Biochemist: Our target is a protein annotated as Integron, from Erythrobacteraceae. Its sequence is: MLAACSQPQEDNAPADTAPVAAPAETVAPAPAAYDGPIPKPIRIGGDGPDFDACSTFAEVAEYDAEGEDKPYVHDAPSTSTKSRDILAAGQGVQICTSENGMSGIVYPGEDQTAADCGTAGPAATEENYTGPCRSGWVEKRFLETIAG

The starting design is an 84-residue minibinder: NSSEEIEKLIRLAEKLLKNPDRKYYAQYYVAKLMSKVPRIIEDEEAKEYLMERLNIMMGLDDGQIEELKRKVEEMIAFLKELRQ

The two are predicted to dock like this:
Amino acid sequence: MLAACSQPQEDNAPADTAPVAAPAETVAPAPAAYDGPIPKPIRIGGDGPDFDACSTFAEVAEYDAEGEDKPYVHDAPSTSTKSRDILAAGQGVQICTSENGMSGIVYPGEDQTAADCGTAGPAATEENYTGPCRSGWVEKRFLETIAG
Amino acid sequence: NSSEEIEKLIRLAEKLLKNPDRKYYAQYYVAKLMSKVPRIIEDEEAKEYLMERLNIMMGLDDGQIEELKRKVEEMIAFLKELRQ
């Protein structure tokens, strides 16, 4: 007698995937591939204290600067989120994490050096980046990994 | 503070010398050295010498490649002495 209506919700619930109802909770962005926080901080130190806080150095690949397909730096790992910056070809960045086909990067701004970022050495614990350098999410396809 | 850890600093400096004319690459390795020297080098005079040189290197312009190379080579020689 515990058959409890024989799983009628599985058959009668076209939205048996609770995530479909999630768009109603995050409906404003309509982000097919990403439903996390916006903005999303860059995590550093994930490889532990024996490694640099951001483990990889990359350079921005050549791209058509007059086209629409540019290495935008986004607030979250989704190209539908606001962009903060556009990277220049040949620009160096540190890759600290990745998500959803995007790299979470840290890089110096105009009046900064790579040393100012504090990510070229280990972090004591895994944490959100709160340092003075620029950061955000860029599609991996724009980055050429050079060094770890 | 072991020979092994000083050798790691030497290898980082040697990587810098492979591409001293690539601004972001060079700055990245200078920054790595600036982060690691205080953790590896215990002698205060040696640490101050290295950090002073690294700060100068971080401030060099793109057109000062030869000065950068010379300072990195001097630092490598100093580190080899410490390793011994």

What does the site look like?

Structural biologist: Every structure and binding effect here is a model's prediction, with no assay behind it. The target's strands offer hydrophobic Phe57 and Ile146 and acidic Glu59. Its Ala114 and Ala115 lie in a helix, while loops carry Asp52, Thr113 and Ala120 to Pro122. The binder meets this surface mainly through helix 2, with help from the preceding loop and helix 3.

Biochemist: Each trial mutates the best binder so far, the parent sequence. Classify Lys36Arg as affinity-enhancing, affinity-reducing or neutral.

Structural biologist: Strongly affinity-enhancing in the prediction, so it becomes the parent sequence. Lys36, in helix 2, forms a salt bridge with target Asp52. Arginine keeps that and adds a hydrogen bond to the backbone of target Ala120, while binder Tyr24 gains contact with target Gly90. The broad guanidinium group probably helps by engaging both loops at once.

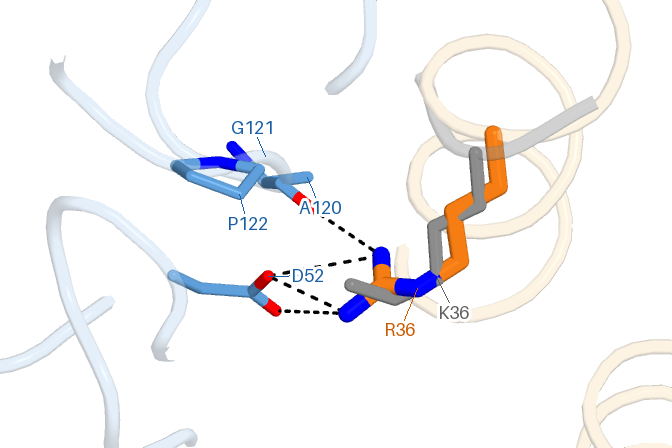
Lys36Arg near target Asp52 and Ala120, with the old side chain gray, the new one orange and target residues blue. Throughout, dashed lines are the polar contacts of just the one model drawn; the text counts only contacts that most of the models share.

Biochemist: Might Tyr28Arg make this a weaker binder?

Structural biologist: Yes, it is predicted to be much weaker. Tyr28, in helix 2, rests against target Phe57 and Gln94. Arginine retains both and adds links to the target, including a salt bridge with Asp52 and hydrogen bonds to Gln94 and the Cys54 backbone. Those gains don't explain the loss; perhaps the aromatic ring fits better.

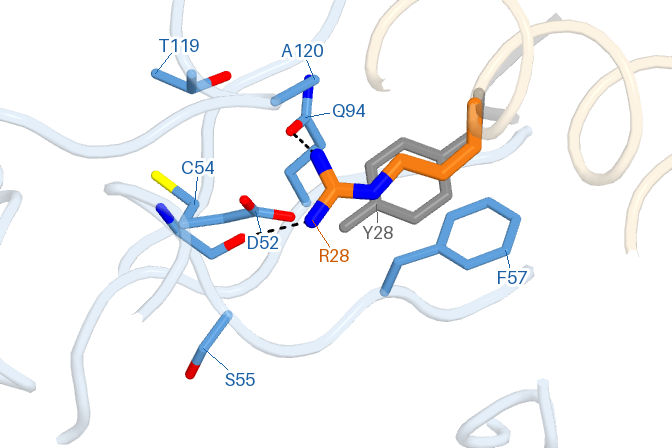
Tyr28Arg with target Asp52, Cys54, Phe57 and Gln94.

Biochemist: Say what Ala31Phe with Arg39Ala does to the interaction.

Structural biologist: It greatly loosens the modelled interaction. Along helix 2, Ala31 sits against target Ala114 and Ala115, and Arg39 grazes target Pro122. The variant cannot be placed reliably. Crowding by phenylalanine is plausible, but this trial doesn't separate the mutations.

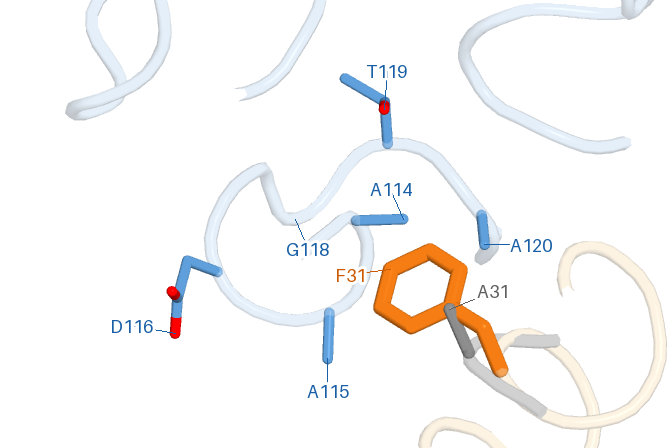
Ala31Phe with target Ala114, Ala115 and Ala120.

Biochemist: How would you classify Arg22Tyr with Ala31Lys?

Structural biologist: As sharply reducing predicted affinity, with no dependable bound arrangement. Tyrosine cannot reproduce the salt bridge from the binder's loop residue Arg22 to target Glu59, and lysine puts a long, charged chain where a methyl group sits. Either could be responsible.

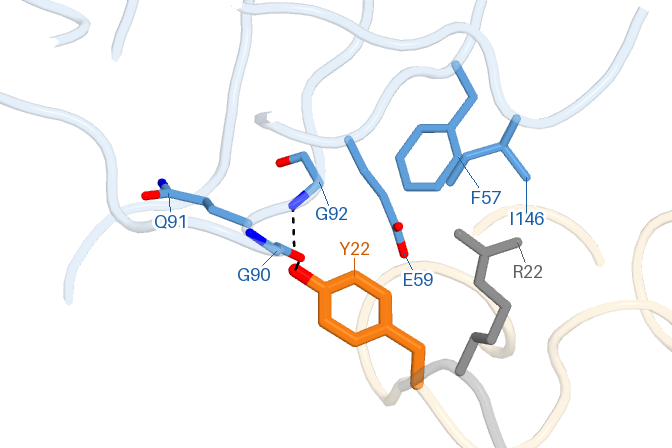
Arg22Tyr with target Phe57, Glu59 and Ile146.

Biochemist: Does Ala31Val alone weaken binding?

Structural biologist: Yes, greatly, according to the model, which no longer settles on a complex. Even this modest, branched enlargement seems too much for the space against target Ala114 and Ala115. Valine also favors helices less than alanine does.

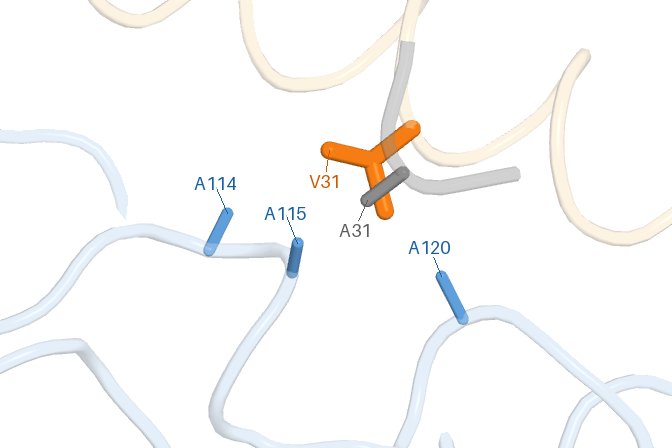
Ala31Val beside target Ala114 and Ala115.

Biochemist: What does Arg36Asn do to the interaction?

Structural biologist: It is expected to loosen it considerably. The links to target Asp52 and Ala120 vanish, presumably because asparagine is short and uncharged. Binder Lys32 picks up contact with target Ala120, but that apparently cannot compensate.

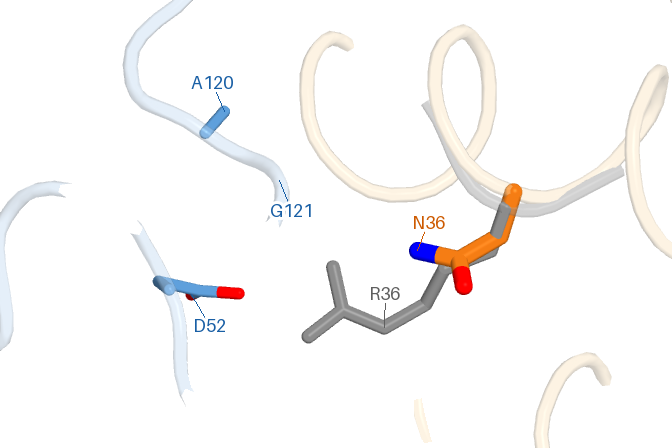
Arg36Asn with target Asp52, Ala120 and Gly121.

Biochemist: Is Lys32Glu enhancing, reducing or neutral?

Structural biologist: Strongly affinity-reducing, as computed. Lys32, in helix 2, shares target Asp52 with binder Arg36 as a salt-bridge partner. The variant's placement is uncertain, but replacing attraction with repulsion between acids is a likely cause.

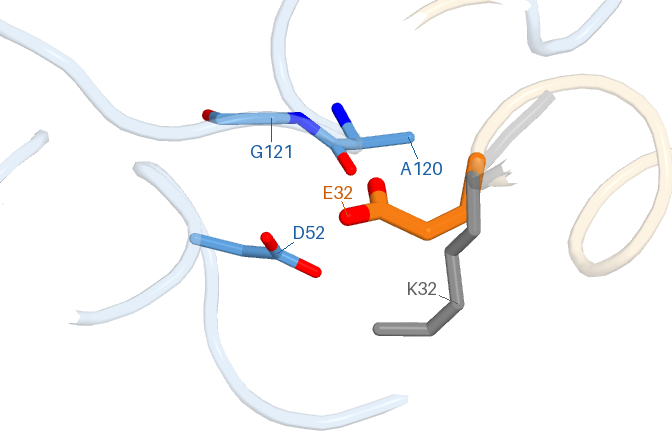
Lys32Glu laid onto the parent's pose, near target Asp52 and Ala120.

Biochemist: I wonder whether Met58Gln makes a weaker binder.

Structural biologist: Stronger, in fact, by prediction, and it joins the parent sequence. Met58, in helix 3, lies against target Thr113 and Ala115. Glutamine gives up the alanine contact but stays against the threonine and hydrogen-bonds to it. An amide may suit that polar neighbor better than methionine's thioether.

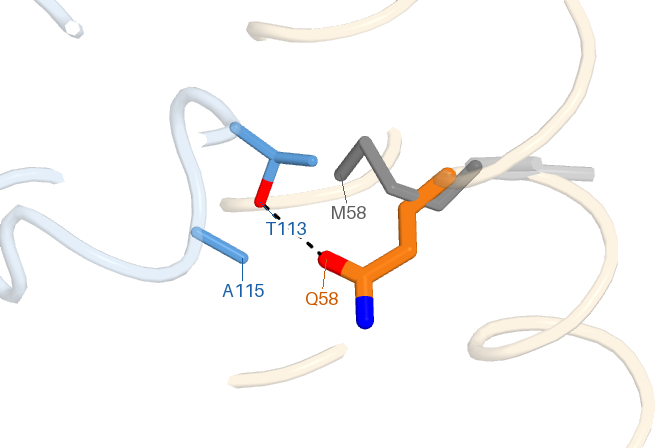
Met58Gln with target Thr113 and Ala115.

Biochemist: Tell me what Tyr24Met does to the interaction.

Structural biologist: It loosens the predicted interaction markedly. Early in helix 2, Tyr24 spreads across target Phe57, Gly90, Gln91 and Gly92, whereas methionine keeps only the last of these. The shrunken footprint may contribute, though contacts alone don't establish the cause.

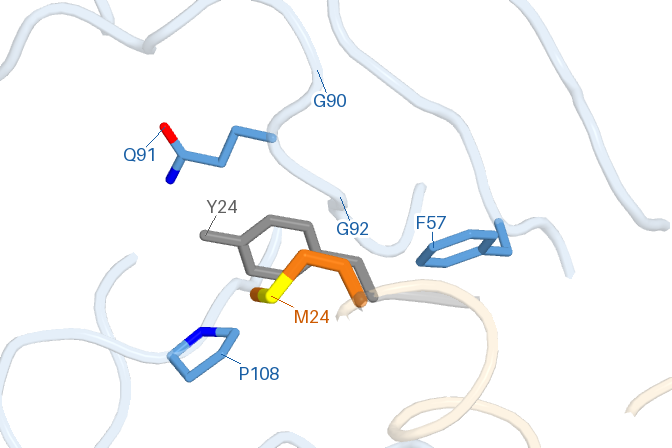
Tyr24Met with target Phe57 and Gly90 to Gly92.

Biochemist: Classify Ser35Ala for me.

Structural biologist: Neutral in the model, so the parent sequence keeps serine. This helix 2 residue skims target Ala120, Gly121 and Pro122, and alanine still brushes the first two. The hydroxyl appears to contribute little.

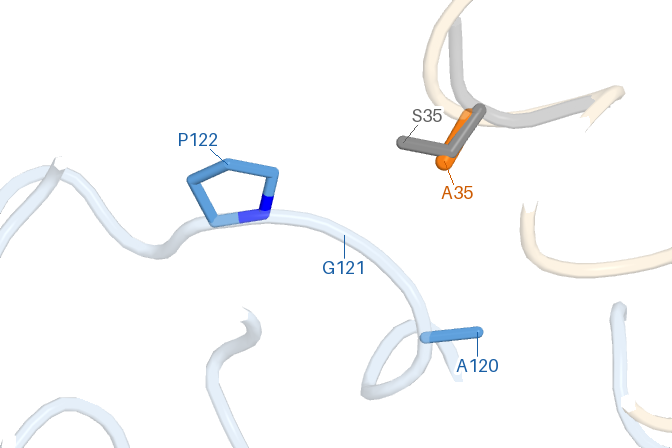
Ser35Ala beside target Ala120, Gly121 and Pro122.

Biochemist: Would Ala31Glu give a weaker binder?

Structural biologist: Yes, predicted binding is far weaker, and no trustworthy complex emerges. Glutamate brings bulk and charge toward target Ala114 and Ala115. Since uncharged valine also does badly, limited room is the simplest shared explanation.

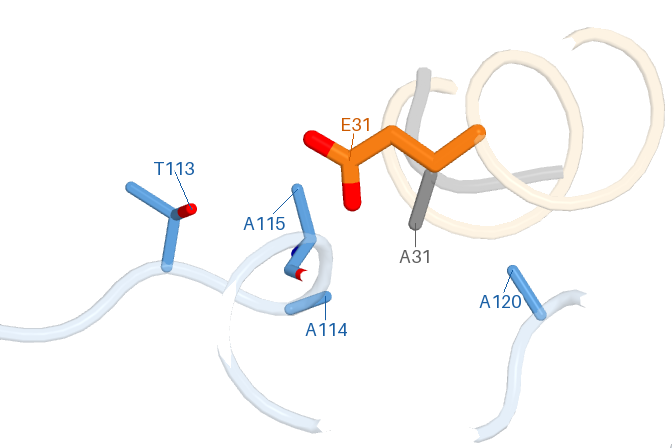
Ala31Glu with target Thr113, Ala114 and Ala115.

Biochemist: What do Tyr25Leu and Val30Ile together do to the interaction?

Structural biologist: They tighten it in the prediction, and both helix 2 mutations enter the parent sequence. Leucine contacts target Phe57 and Ile146, just as the parent's tyrosine does, while neither side chain at binder position 30 engages the target consistently. Leucine might fit the hydrophobic patch better, or isoleucine might stabilize the binder, but neither can be credited separately.

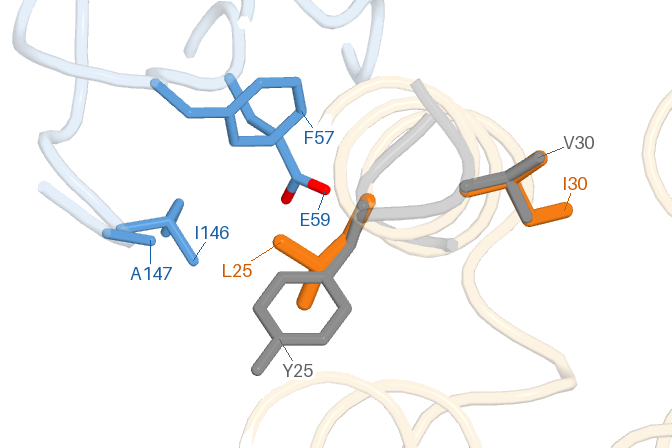
Tyr25Leu and Val30Ile with target Phe57 and Ile146.

Biochemist: Which class does Tyr24Pro fall into?

Structural biologist: Predicted neutral, so tyrosine stays. Proline replaces the ring's broad packing with glancing contacts to target Phe57, Glu59, Gly90 and Gly92. Lost packing therefore can't fully explain the methionine result. Proline's rigidity may compensate near the start of a helix, though the parent sequence also differs between those trials.

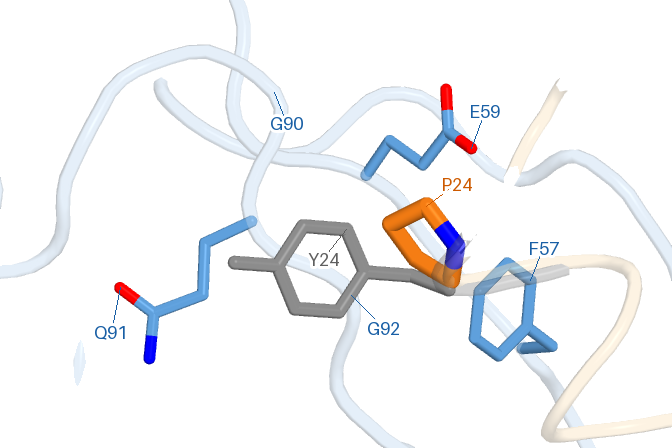
Tyr24Pro with target Phe57, Glu59, Gly90 and Gly92.

Biochemist: Is the binder weaker with Leu25Met plus Ala31Val?

Structural biologist: Yes, far weaker as modelled. Leu25 covers target Phe57 and Ile146, and Ala31 meets the target's paired alanines, but the variant has no reliable placement. Valine is damaging alone and could account for this, leaving methionine's effect unknown.

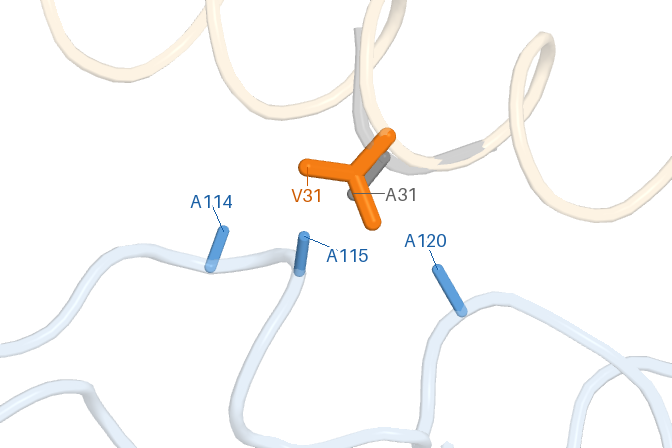
Ala31Val with target Ala114, Ala115 and Ala120.

Biochemist: Say what Leu25Ile with Arg39Tyr does.

Structural biologist: It substantially loosens the computed interaction. Isoleucine keeps target Phe57 but trades Ile146 for Glu59, and tyrosine loses arginine's contact with target Pro122. Binder Tyr24 also leaves target Phe57, although binder Ser35 gains a hydrogen bond to the target's Ala120 backbone. Disturbed hydrophobic packing may be the cause, but neither mutation is isolated.

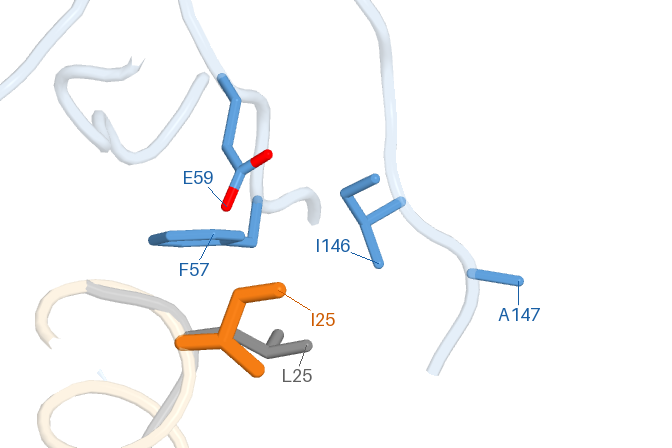
Leu25Ile with target Phe57, Glu59 and Ile146.

Biochemist: And how do you classify Ser35Ile?

Structural biologist: Heavily affinity-reducing, the model suggests. Where serine only skims the loop, isoleucine presses against target Gly118, Ala120 and Gly121, and binder Arg39 loses target Pro122. Given that alanine is tolerated, the larger side chain may wedge the surfaces apart.

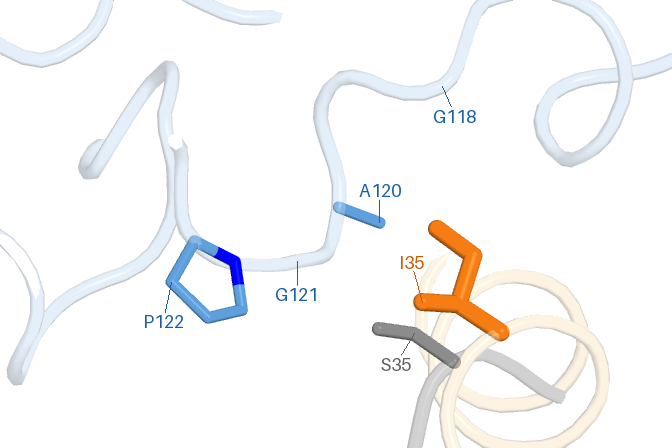
Ser35Ile with target Gly118 and Ala120 to Pro122.

Biochemist: Could you tell me whether Arg39Val weakens binding?

Structural biologist: Predicted binding is about equivalent, and the parent sequence keeps arginine. Valine loses the contact with target Pro122, while binder Ser35 gains a hydrogen bond to the target's Ala120 backbone. Either the lost contact matters little or the new bond offsets it.

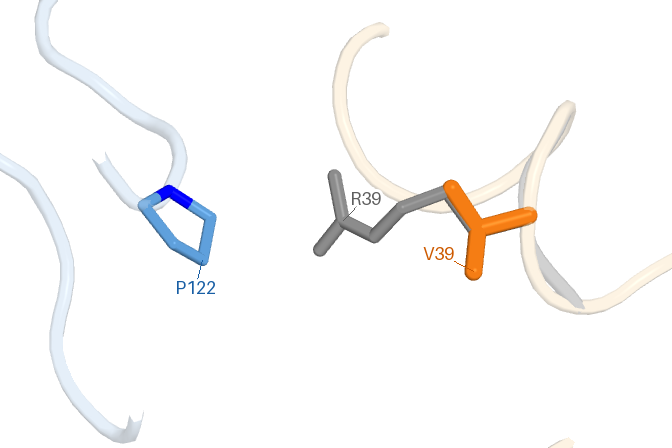
Arg39Val with target Pro122.

Biochemist: What does Lys32Glu do in the current parent sequence?

Structural biologist: It again loosens the predicted interaction severely, leaving the binder's position unresolved. The mutations adopted since apparently cannot make up for turning the salt bridge with target Asp52 into a pairing of like charges.

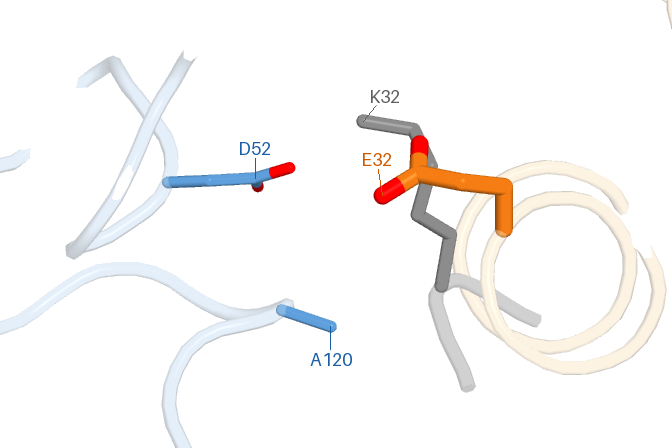
Lys32Glu with target Asp52 and Ala120.

Biochemist: Classify Arg22Phe.

Structural biologist: Strongly affinity-reducing by prediction, with no convincing docked arrangement. Phenylalanine cannot form arginine's salt bridge with target Glu59. Here the mutation stands alone, which suggests that this charge pair helps anchor the binder's loop.

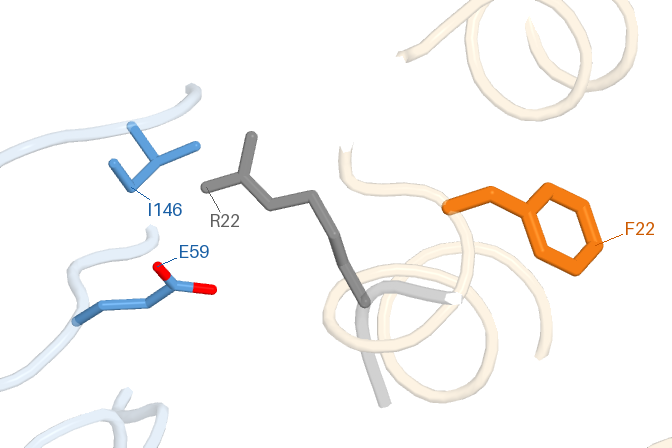
Arg22Phe laid onto the parent's pose, near target Glu59 and Ile146.

Biochemist: Which design comes out best overall?

Structural biologist: The one carrying Tyr25Leu, Val30Ile, Lys36Arg and Met58Gln. It is predicted to bind far better than the starting design, with a confidently modelled interface. Its sequence is: NSSEEIEKLIRLAEKLLKNPDRKYLAQYYIAKLMSRVPRIIEDEEAKEYLMERLNIMQGLDDGQIEELKRKVEEMIAFLKELRQ

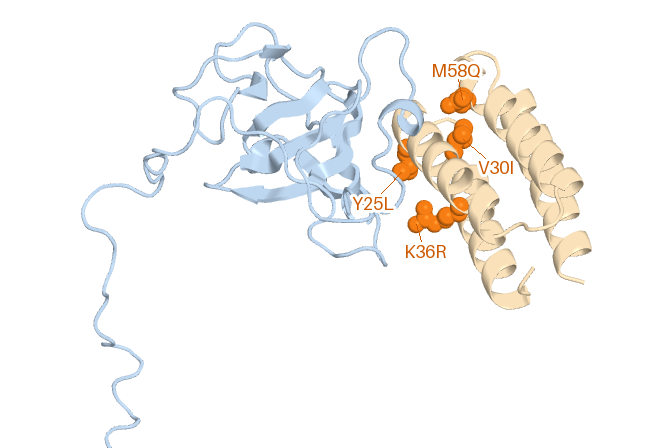
The whole final complex, with the target pale blue, the binder pale orange and side chains that differ from the start as orange spheres.

Biochemist: So what does this target want from a binder?

Structural biologist: The predictions favor positive charges facing its acids: binder Arg22 for target Glu59, and binder Lys32 and Arg36 for target Asp52, with Arg36 also reaching the target's Ala120 backbone. Around target Phe57 and Ile146, they favor packing from binder Tyr28 and Leu25, the latter supported only together with Ile30. Glutamine at binder position 58 supplies a polar partner for target Thr113.

Close approaches seem to need small binder residues: alanine at 31, and serine or alanine at 35. Position 39 accepts valine as well as arginine, and position 24 accepts tyrosine or proline, though methionine fares poorly. The predictions argue against enlarging 31, putting bulk at 35, exchanging the ring at 28 for arginine, or giving up the positive charge at 22, 32 or 36.